# A minibinder against Legionellaceae SecA

The target was preprotein translocase subunit SecA from Legionellaceae, although the sequence used may represent only one domain. The site combined helical surface with strand positions and their neighbouring loops, and it exposed a mixture of polar, charged and aromatic side chains.

Target sequence: MNDELDSKKMNEMDILRLFYDEMVAQGVTREQVFLSIEEEAAAKLSQKIKAPVSVEDAQKLADICIANEWLERTTADPNYKYLSLTENGLQIVLVNQYT

Starting binder, 94 residues: SSRFRRYRRSLERMLELVDEGDYEALEELARELKEEFVNSPKKKQRGFAKMLGQFAEYVRESRESGNISRRSMKKWIRIMINALDELAAEEAAQ

In silico complex, binder last:
Amino acid sequence: MNDELDSKKMNEMDILRLFYDEMVAQGVTREQVFLSIEEEAAAKLSQKIKAPVSVEDAQKLADICIANEWLERTTADPNYKYLSLTENGLQIVLVNQYT
Amino acid sequence: SSRFRRYRRSLERMLELVDEGDYEALEELARELKEEFVNSPKKKQRGFAKMLGQFAEYVRESRESGNISRRSMKKWIRIMINALDELAAEEAAQ
Repeated sequence: MNDELDSKKMNEMDILRLFYDEMVAQGVTREQVFLSIEEEAAAKLSQKIKAPVSVEDAQKLADICIANEWLERTTADPNYKYLSLTENGLQIVLVNQYT
Repeated sequence: SSRFRRYRRSLERMLELVDEGDYEALEELARELKEEFVNSPKKKQRGFAKMLGQFAEYVRESRESGNISRRSMKKWIRIMINALDELAAEEAAQ
């Protein structure tokens, strides 16, 4: 079974965990964390998963999270700035950690 | 504490600045308040400083792009007021 490379591939849960980890690191609630899925976030994701992460790929996964209502936009602009973890997104992360 | 009441009034002033459309003053006030927390030994207060910095940057970006959403700005400010009230309650409990 050679799934180690596949298990290191980034998925939408890695995007959600970025928000959750920041929530825990700051000791604040989900609604108090705003992250922009841009160059800095892609760099942080790369460090966390130990693999290169492009902004484009991170943004594609953010789109999935927004479509599932796990992330939401906090501004009127249809971009990747200042996203926030929803209550549903938090539940998805918490379930993922225990399974 | 009188310090946290002062901070709360600053956030309430930010709501007024949104209504007045004075976004330069709004950004400036957010950055000034950030400085009260940025070097705090307490992790939650440094996180609050980060939130204020993000808000100030959002205001600046909105001014420069011309895409102003007063509703979004007020939503952020209300979230920051709630965060400050939590910080104040924790200080009072120590």

All structures and binding effects described here came from a structure prediction model, and none was measured in a laboratory. Each variant was built on, and compared with, the best design so far, called the parent sequence. At the outset, the model could not place the binder on the target with confidence.

## Along binder helices 3 and 4

K75M, in helix 4, made the binder less likely to bind, by the model. It exchanged a positive charge for a flexible hydrophobic side chain. Neither version docked reliably, so there were no contacts to explain the result.

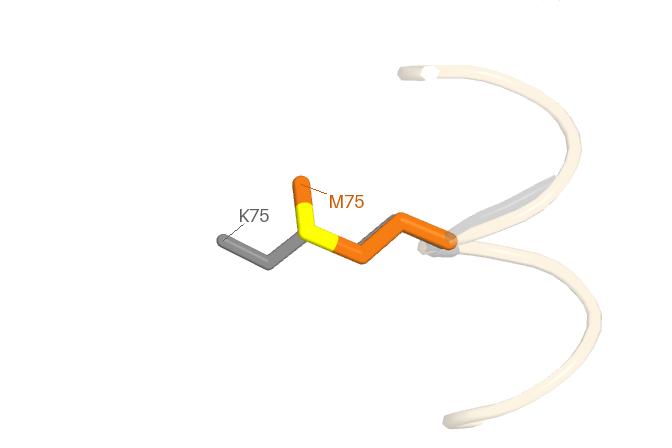
K75M, with the old binder laid onto the new pose, the old side chain gray and the new one orange; target residues, blue in the close-ups, are too distant to appear here. Dashes in these pictures mark polar contacts in a single prediction; the text goes by what most predictions agree on, which may be fewer bonds.

E57F with E61Y underperformed in silico. Two acidic side chains on helix 3 became aromatic, but the added hydrophobic surface did not produce a dependable pose. The starting design remained the parent sequence.

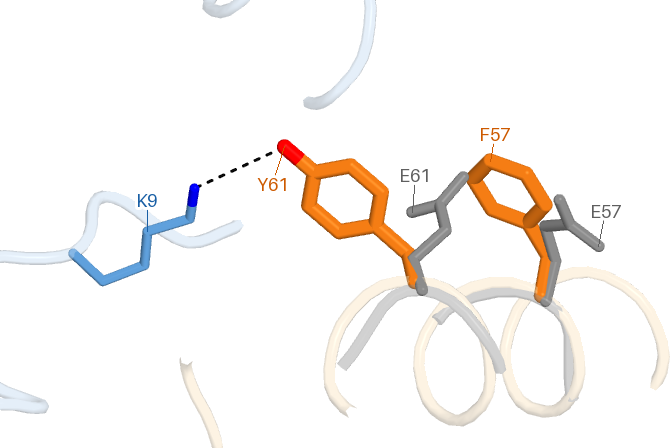
E57F and E61Y near target Lys9, with the old binder laid onto the new pose.

K44Y, near the beginning of helix 3, was predicted to be harmful. The placement was uncertain with either lysine or tyrosine, which left the cause open.

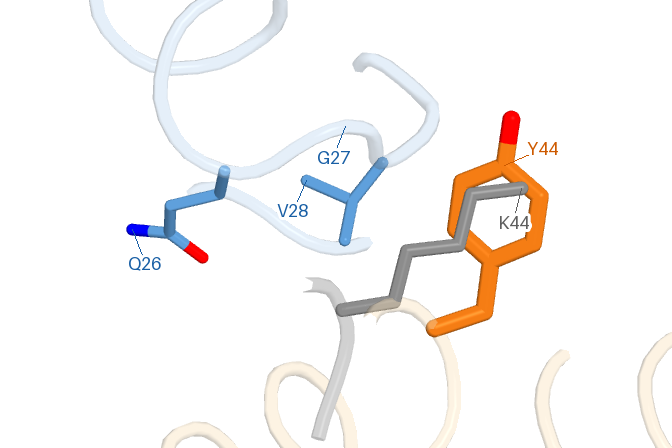
K44Y with target Gln26, Gly27 and Val28.

One helical turn further along, G47S outperformed the starting design in silico by a wide margin and was carried forward. The binder now had a confident placement, in which its Ser47 lay against target Gln26 and hydrogen-bonded to it. Glycine has no side chain to offer, whereas a small hydroxyl can pair with a glutamine amide at close quarters. Serine may also have steadied the helix, since glycine is unusually flexible.

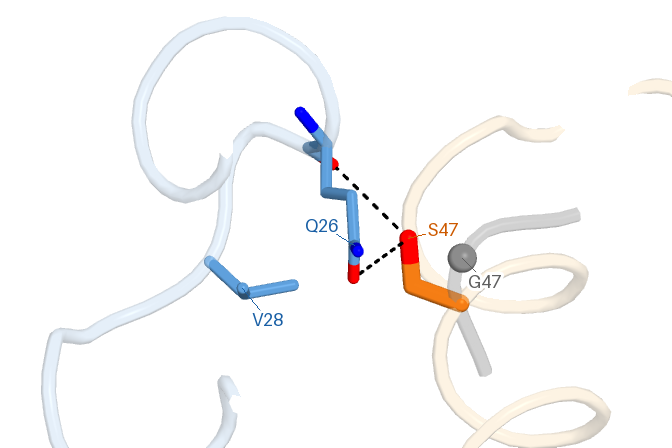
G47S with target Gln26 and Val28.

On this parent sequence, K44I was predicted to be very harmful. Binder Lys44 had rested against target Gly27, whereas isoleucine only grazed Gly27 and Val28. Across the interface, binder Trp76 also lost its packing against target Thr75. A short, branched hydrocarbon probably suited this stretch of loop less well than a long, flexible side chain with a polar tip.

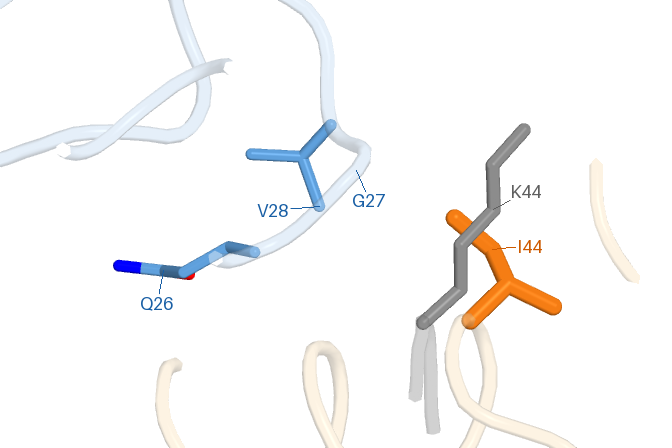
K44I with target Gln26, Gly27 and Val28.

## Facing the target's strands and loops

The variant combining Y58W and K75R was less likely to bind, by the model. Binder Trp58 lay against target Thr75 and Tyr82, as the tyrosine had, so the larger ring found no new partner. Binder Lys75 had only brushed target Arg73 and Thr74, while arginine formed a salt bridge with target Glu72. These contacts did not account for the decline, and neither substitution was kept.

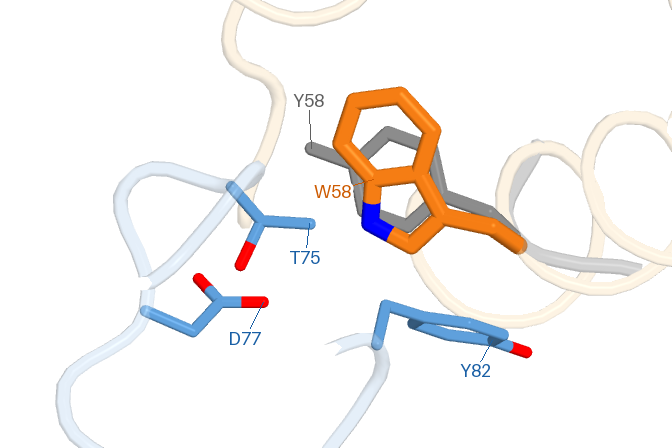
Y58W with target Thr75, Asp77 and Tyr82.

E57D with I79R was predicted to be helpful, and both entered the parent sequence. Binder position 57 stayed in marginal contact with target Tyr82. On helix 4, Ile79 had leaned on target Phe34, whereas Arg79 lay along target Glu31, hydrogen-bonded to its backbone and to Ser84, and formed a salt bridge with Glu72. Arginine is well suited to such a cluster because its charged tip can donate hydrogen bonds in several directions.

The surroundings adjusted too. Binder Glu61 gained packing against target Tyr82, binder Lys75 paired with target Glu72, and binder Trp76 gained a hydrogen bond to the backbone of target Thr74 while losing its packing against Thr75. Binder Ser72 gave up a hydrogen bond to the backbone of target Ala76. Arg79 was a plausible source of the gain, but the two substitutions were never separated.

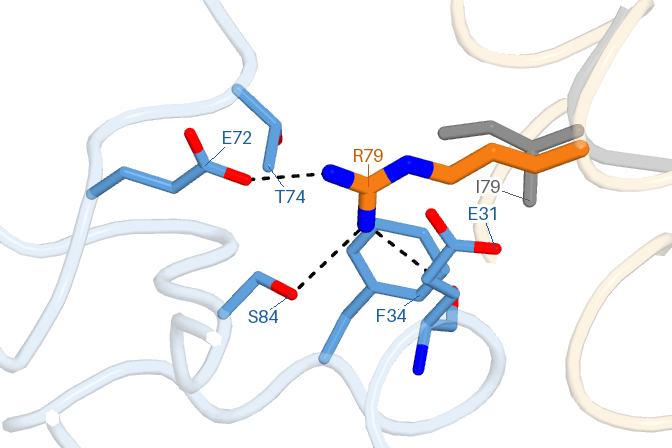
I79R with target Glu31, Phe34, Glu72, Thr74 and Ser84.

## Helices 1 and 2 and the flanks of helix 4

Together, S2E and E28A were predicted to be harmless but of no benefit, and they were not retained. These binder positions, on helices 1 and 2 respectively, had no persistent contact with the target before or after, which probably explained the indifference.

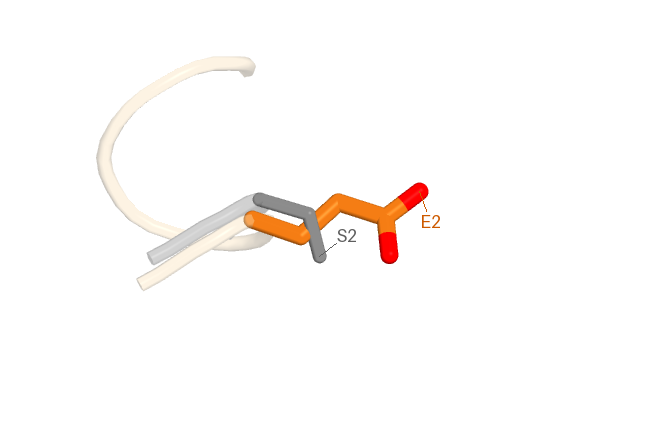
S2E, with no target residue near enough to be drawn.

S69D with A83L underperformed badly in silico. In the binder loop before helix 4, residue 69 skimmed target Ala76 in both versions, and on the helix itself Leu83 met target Gln32 as alanine had. The contacts changed elsewhere. Binder Arg79 gained packing against target Phe34, but binder Glu61 lost its packing against Tyr82, Lys75 its salt bridge to Glu72, and Trp76 its hydrogen bond to the Thr74 backbone. The bulkier leucine may have shifted helix 4, although the new negative charge could also have contributed.

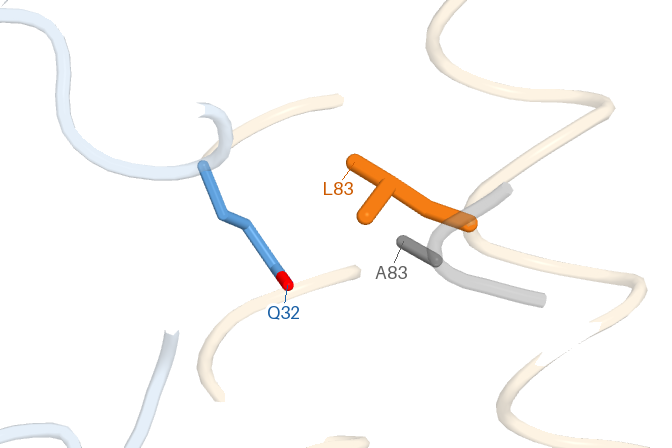
A83L with target Gln32.

E28R left the binder about as likely to bind as the parent sequence, by the model, and was set aside. Neither side chain engaged the target steadily. Even a charge reversal was tolerated here, as expected of a position outside the interface.

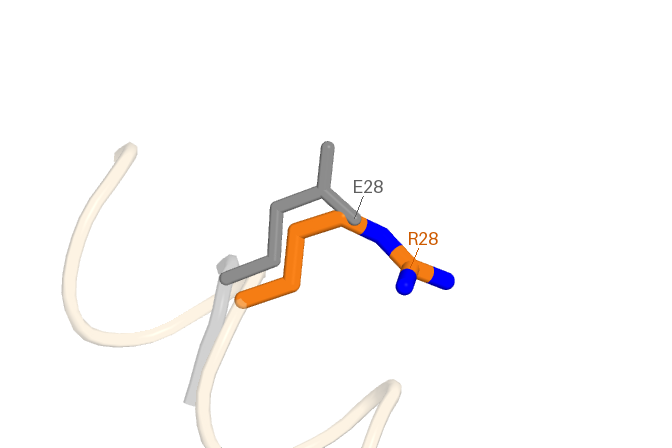
E28R, with no target residue within drawing range.

## Across the site, from target Gln26 to Tyr82

K43L and Q54V, both on helix 3, made binding much less likely, by the model. Binder Leu43 preserved the packing against target Gln26 but lost lysine's hydrogen bond to the Ala25 backbone. Binder Val54 lay against target Tyr82, without the bond that glutamine had made to the Phe34 backbone. Hydrocarbon side chains cannot satisfy backbone polar groups, so either loss could have mattered.

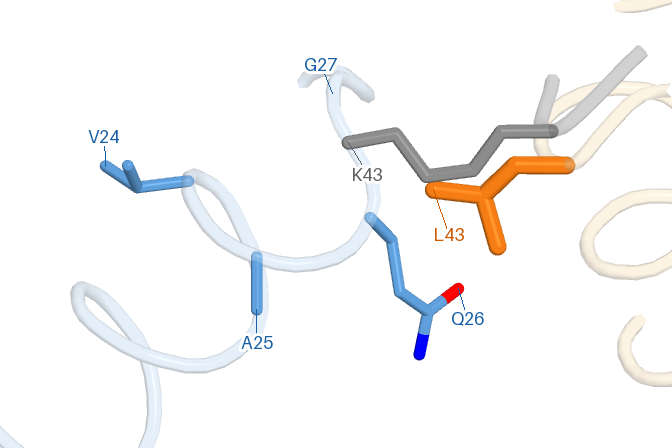
K43L with target Val24, Ala25, Gln26 and Gly27.

The pair S47D and W76Q was predicted to be severely harmful. In the parent sequence, binder Ser47 bonded to target Gln26, while binder Trp76 nestled against target Phe34, Thr74 and Tyr82 and hydrogen-bonded to both the backbone and side chain of Thr74. The variant could no longer be docked with confidence. Aspartate brought charge to a close contact, and glutamine lacked the broad face of the indole ring, but their separate costs could not be determined.

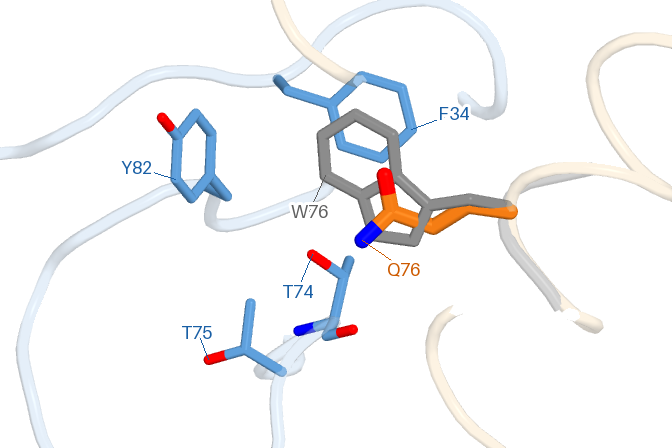
W76Q with target Phe34, Thr74, Thr75 and Tyr82, the variant laid onto the earlier design's pose.

K44R with E61D performed on a par with the parent sequence in silico and was not adopted. Binder Lys44 by now only grazed target Gln26 and Gly27, and arginine added a hydrogen bond to the Gly27 backbone. Meanwhile, shortening binder Glu61 to aspartate reduced its hydrogen bond and packing with target Tyr82 to a glancing contact. A gain and a loss may have cancelled, or both may have been small.

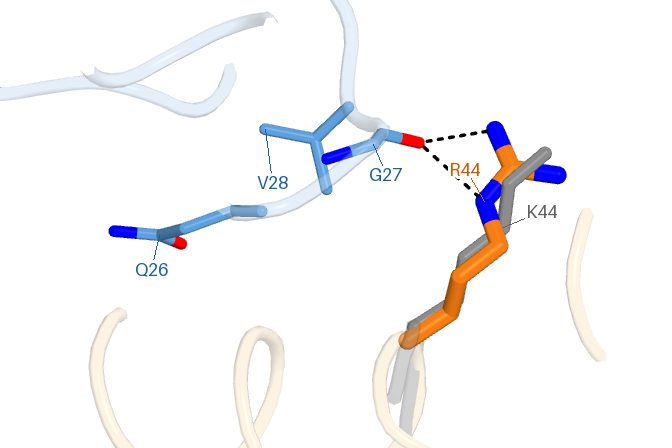
K44R with target Gln26, Gly27 and Val28.

With Q54F and S72M, the binder was far less likely to bind, by the model. Binder Phe54 met target Tyr82 but could not keep the hydrogen bond to the Phe34 backbone. Binder Ser72 had lightly touched target Thr74, Thr75 and Ala76, whereas methionine settled against Thr74, and binder Asn67 gained packing against target Asp77. The extra packing apparently did not make up for the lost bond, or the added bulk was itself a burden.

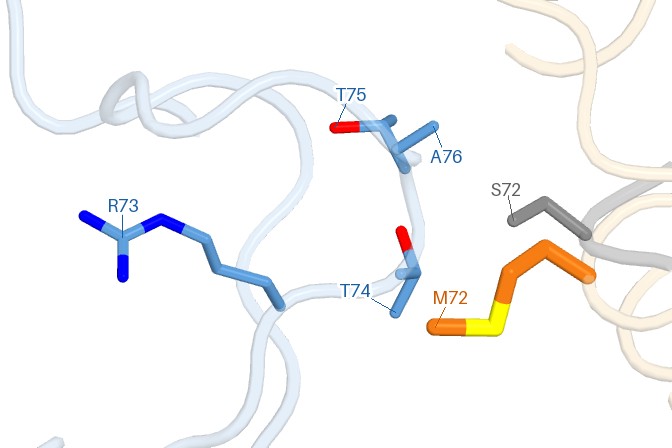
S72M with target Arg73, Thr74, Thr75 and Ala76.

Y58W, this time paired with W76L, underperformed heavily in silico. Binder Trp58 again kept target Thr75 and Tyr82 as partners. Binder Leu76 still reached target Phe34 and Thr74, but lost Tyr82 and the hydrogen bonds to Thr74. Binder Asn67 gained packing against target Asp77, while binder Arg79 lost its bond to the target Glu31 backbone. Leucine seemed to supply only part of what tryptophan offered, although Y58W could have shared the blame.

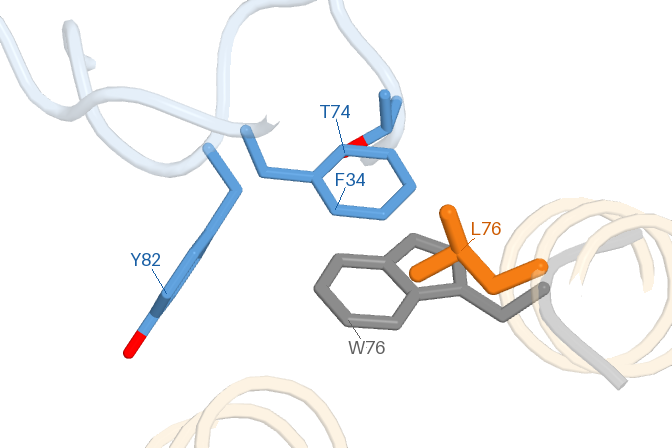
W76L with target Phe34, Thr74 and Tyr82.

K43Q with K75M outperformed the parent sequence in silico, and both were carried forward. Binder Gln43 kept the hydrogen bond to the target Ala25 backbone and the packing against Gln26, so those contacts did not require a charge. Binder Met75 traded lysine's salt bridge with target Glu72 for packing against Thr74. That bridge may have been dispensable because binder Arg79 already paired with Glu72. K75M alone had been predicted to harm the unreliably docked starting design, so either its effect depended on context or K43Q supplied the gain.

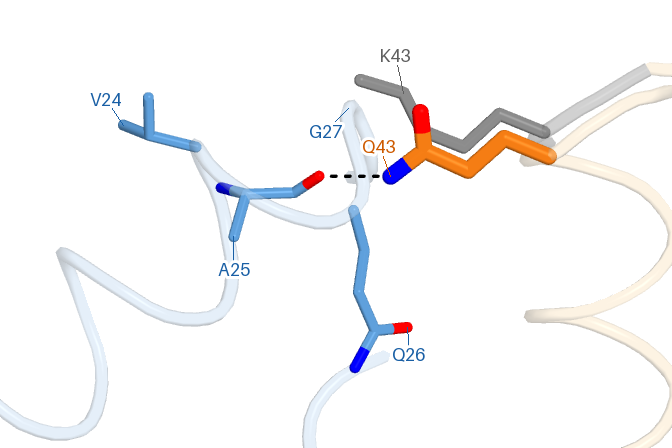
K43Q with target Val24, Ala25, Gln26 and Gly27.

Q54L with W76L was predicted to be highly harmful. Binder Gln54 had bonded to the target Phe34 backbone and rested against Tyr82, while binder Trp76 had packed against both aromatic residues and hydrogen-bonded to Thr74. With leucine at both positions, the model found no reliable pose. This suggested that hydrophobicity alone was insufficient for this patch.

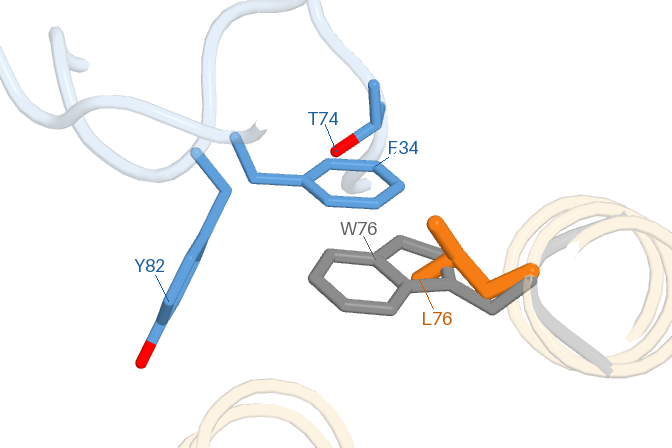
W76L with target Phe34, Thr74 and Tyr82, the variant laid onto the earlier design's pose.

## The interface as a whole

The best design carried K43Q, G47S, E57D, K75M and I79R. By the model, it was far more likely to bind than the starting design, and its interface was predicted with confidence.

Final binder: SSRFRRYRRSLERMLELVDEGDYEALEELARELKEEFVNSPKQKQRSFAKMLGQFADYVRESRESGNISRRSMKMWIRRMINALDELAAEEAAQ

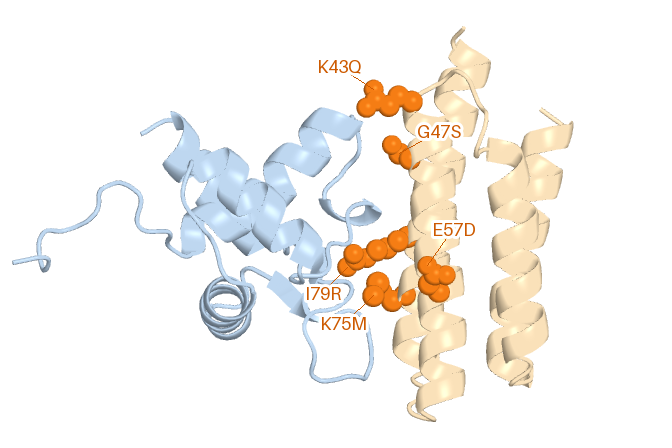
The final complex, with the target pale blue, the binder pale orange and the side chains that differ from the start shown as orange spheres.

On binder helix 3, the predictions favored hydrogen-bonding side chains: a small hydroxyl at 47 for target Gln26, a long donor at 43 for the Ala25 backbone, and glutamine at 54 for the Phe34 backbone. G47S was the only substitution whose predicted benefit was seen in isolation. Position 44 appeared to suit lysine or arginine. The same helix set Lys50 in a salt bridge with target Glu22, Met51 against target Gln32 and Phe34, and Tyr58 and Glu61 against target Tyr82.

On binder helix 4, the favored design had a large aromatic donor, Trp76, against target Phe34, Thr74 and Tyr82, and a long cation, Arg79, among target Glu31, Glu72 and Ser84. Binder Met75 lay against target Thr74, and binder Ala83 and Glu86 met target Gln32. In the preceding loop, Asn67 and Ser69 reached target Asp77 and Ala76, respectively. Binder positions 50, 51, 67 and 86 were never varied, so their preferences remained untested.

The predictions argued against isoleucine at binder position 44, hydrophobic replacements at 43 and 54, and giving up Trp76. They also cautioned against added bulk at 58, 72 and 83, and aspartate at 47 or 69. Apart from the one at position 44, these warnings came from paired substitutions and were less certain for any single residue. Overall, the predictions favored a binder that covered the target's aromatic patch while keeping its hydrogen bonds to the exposed backbone.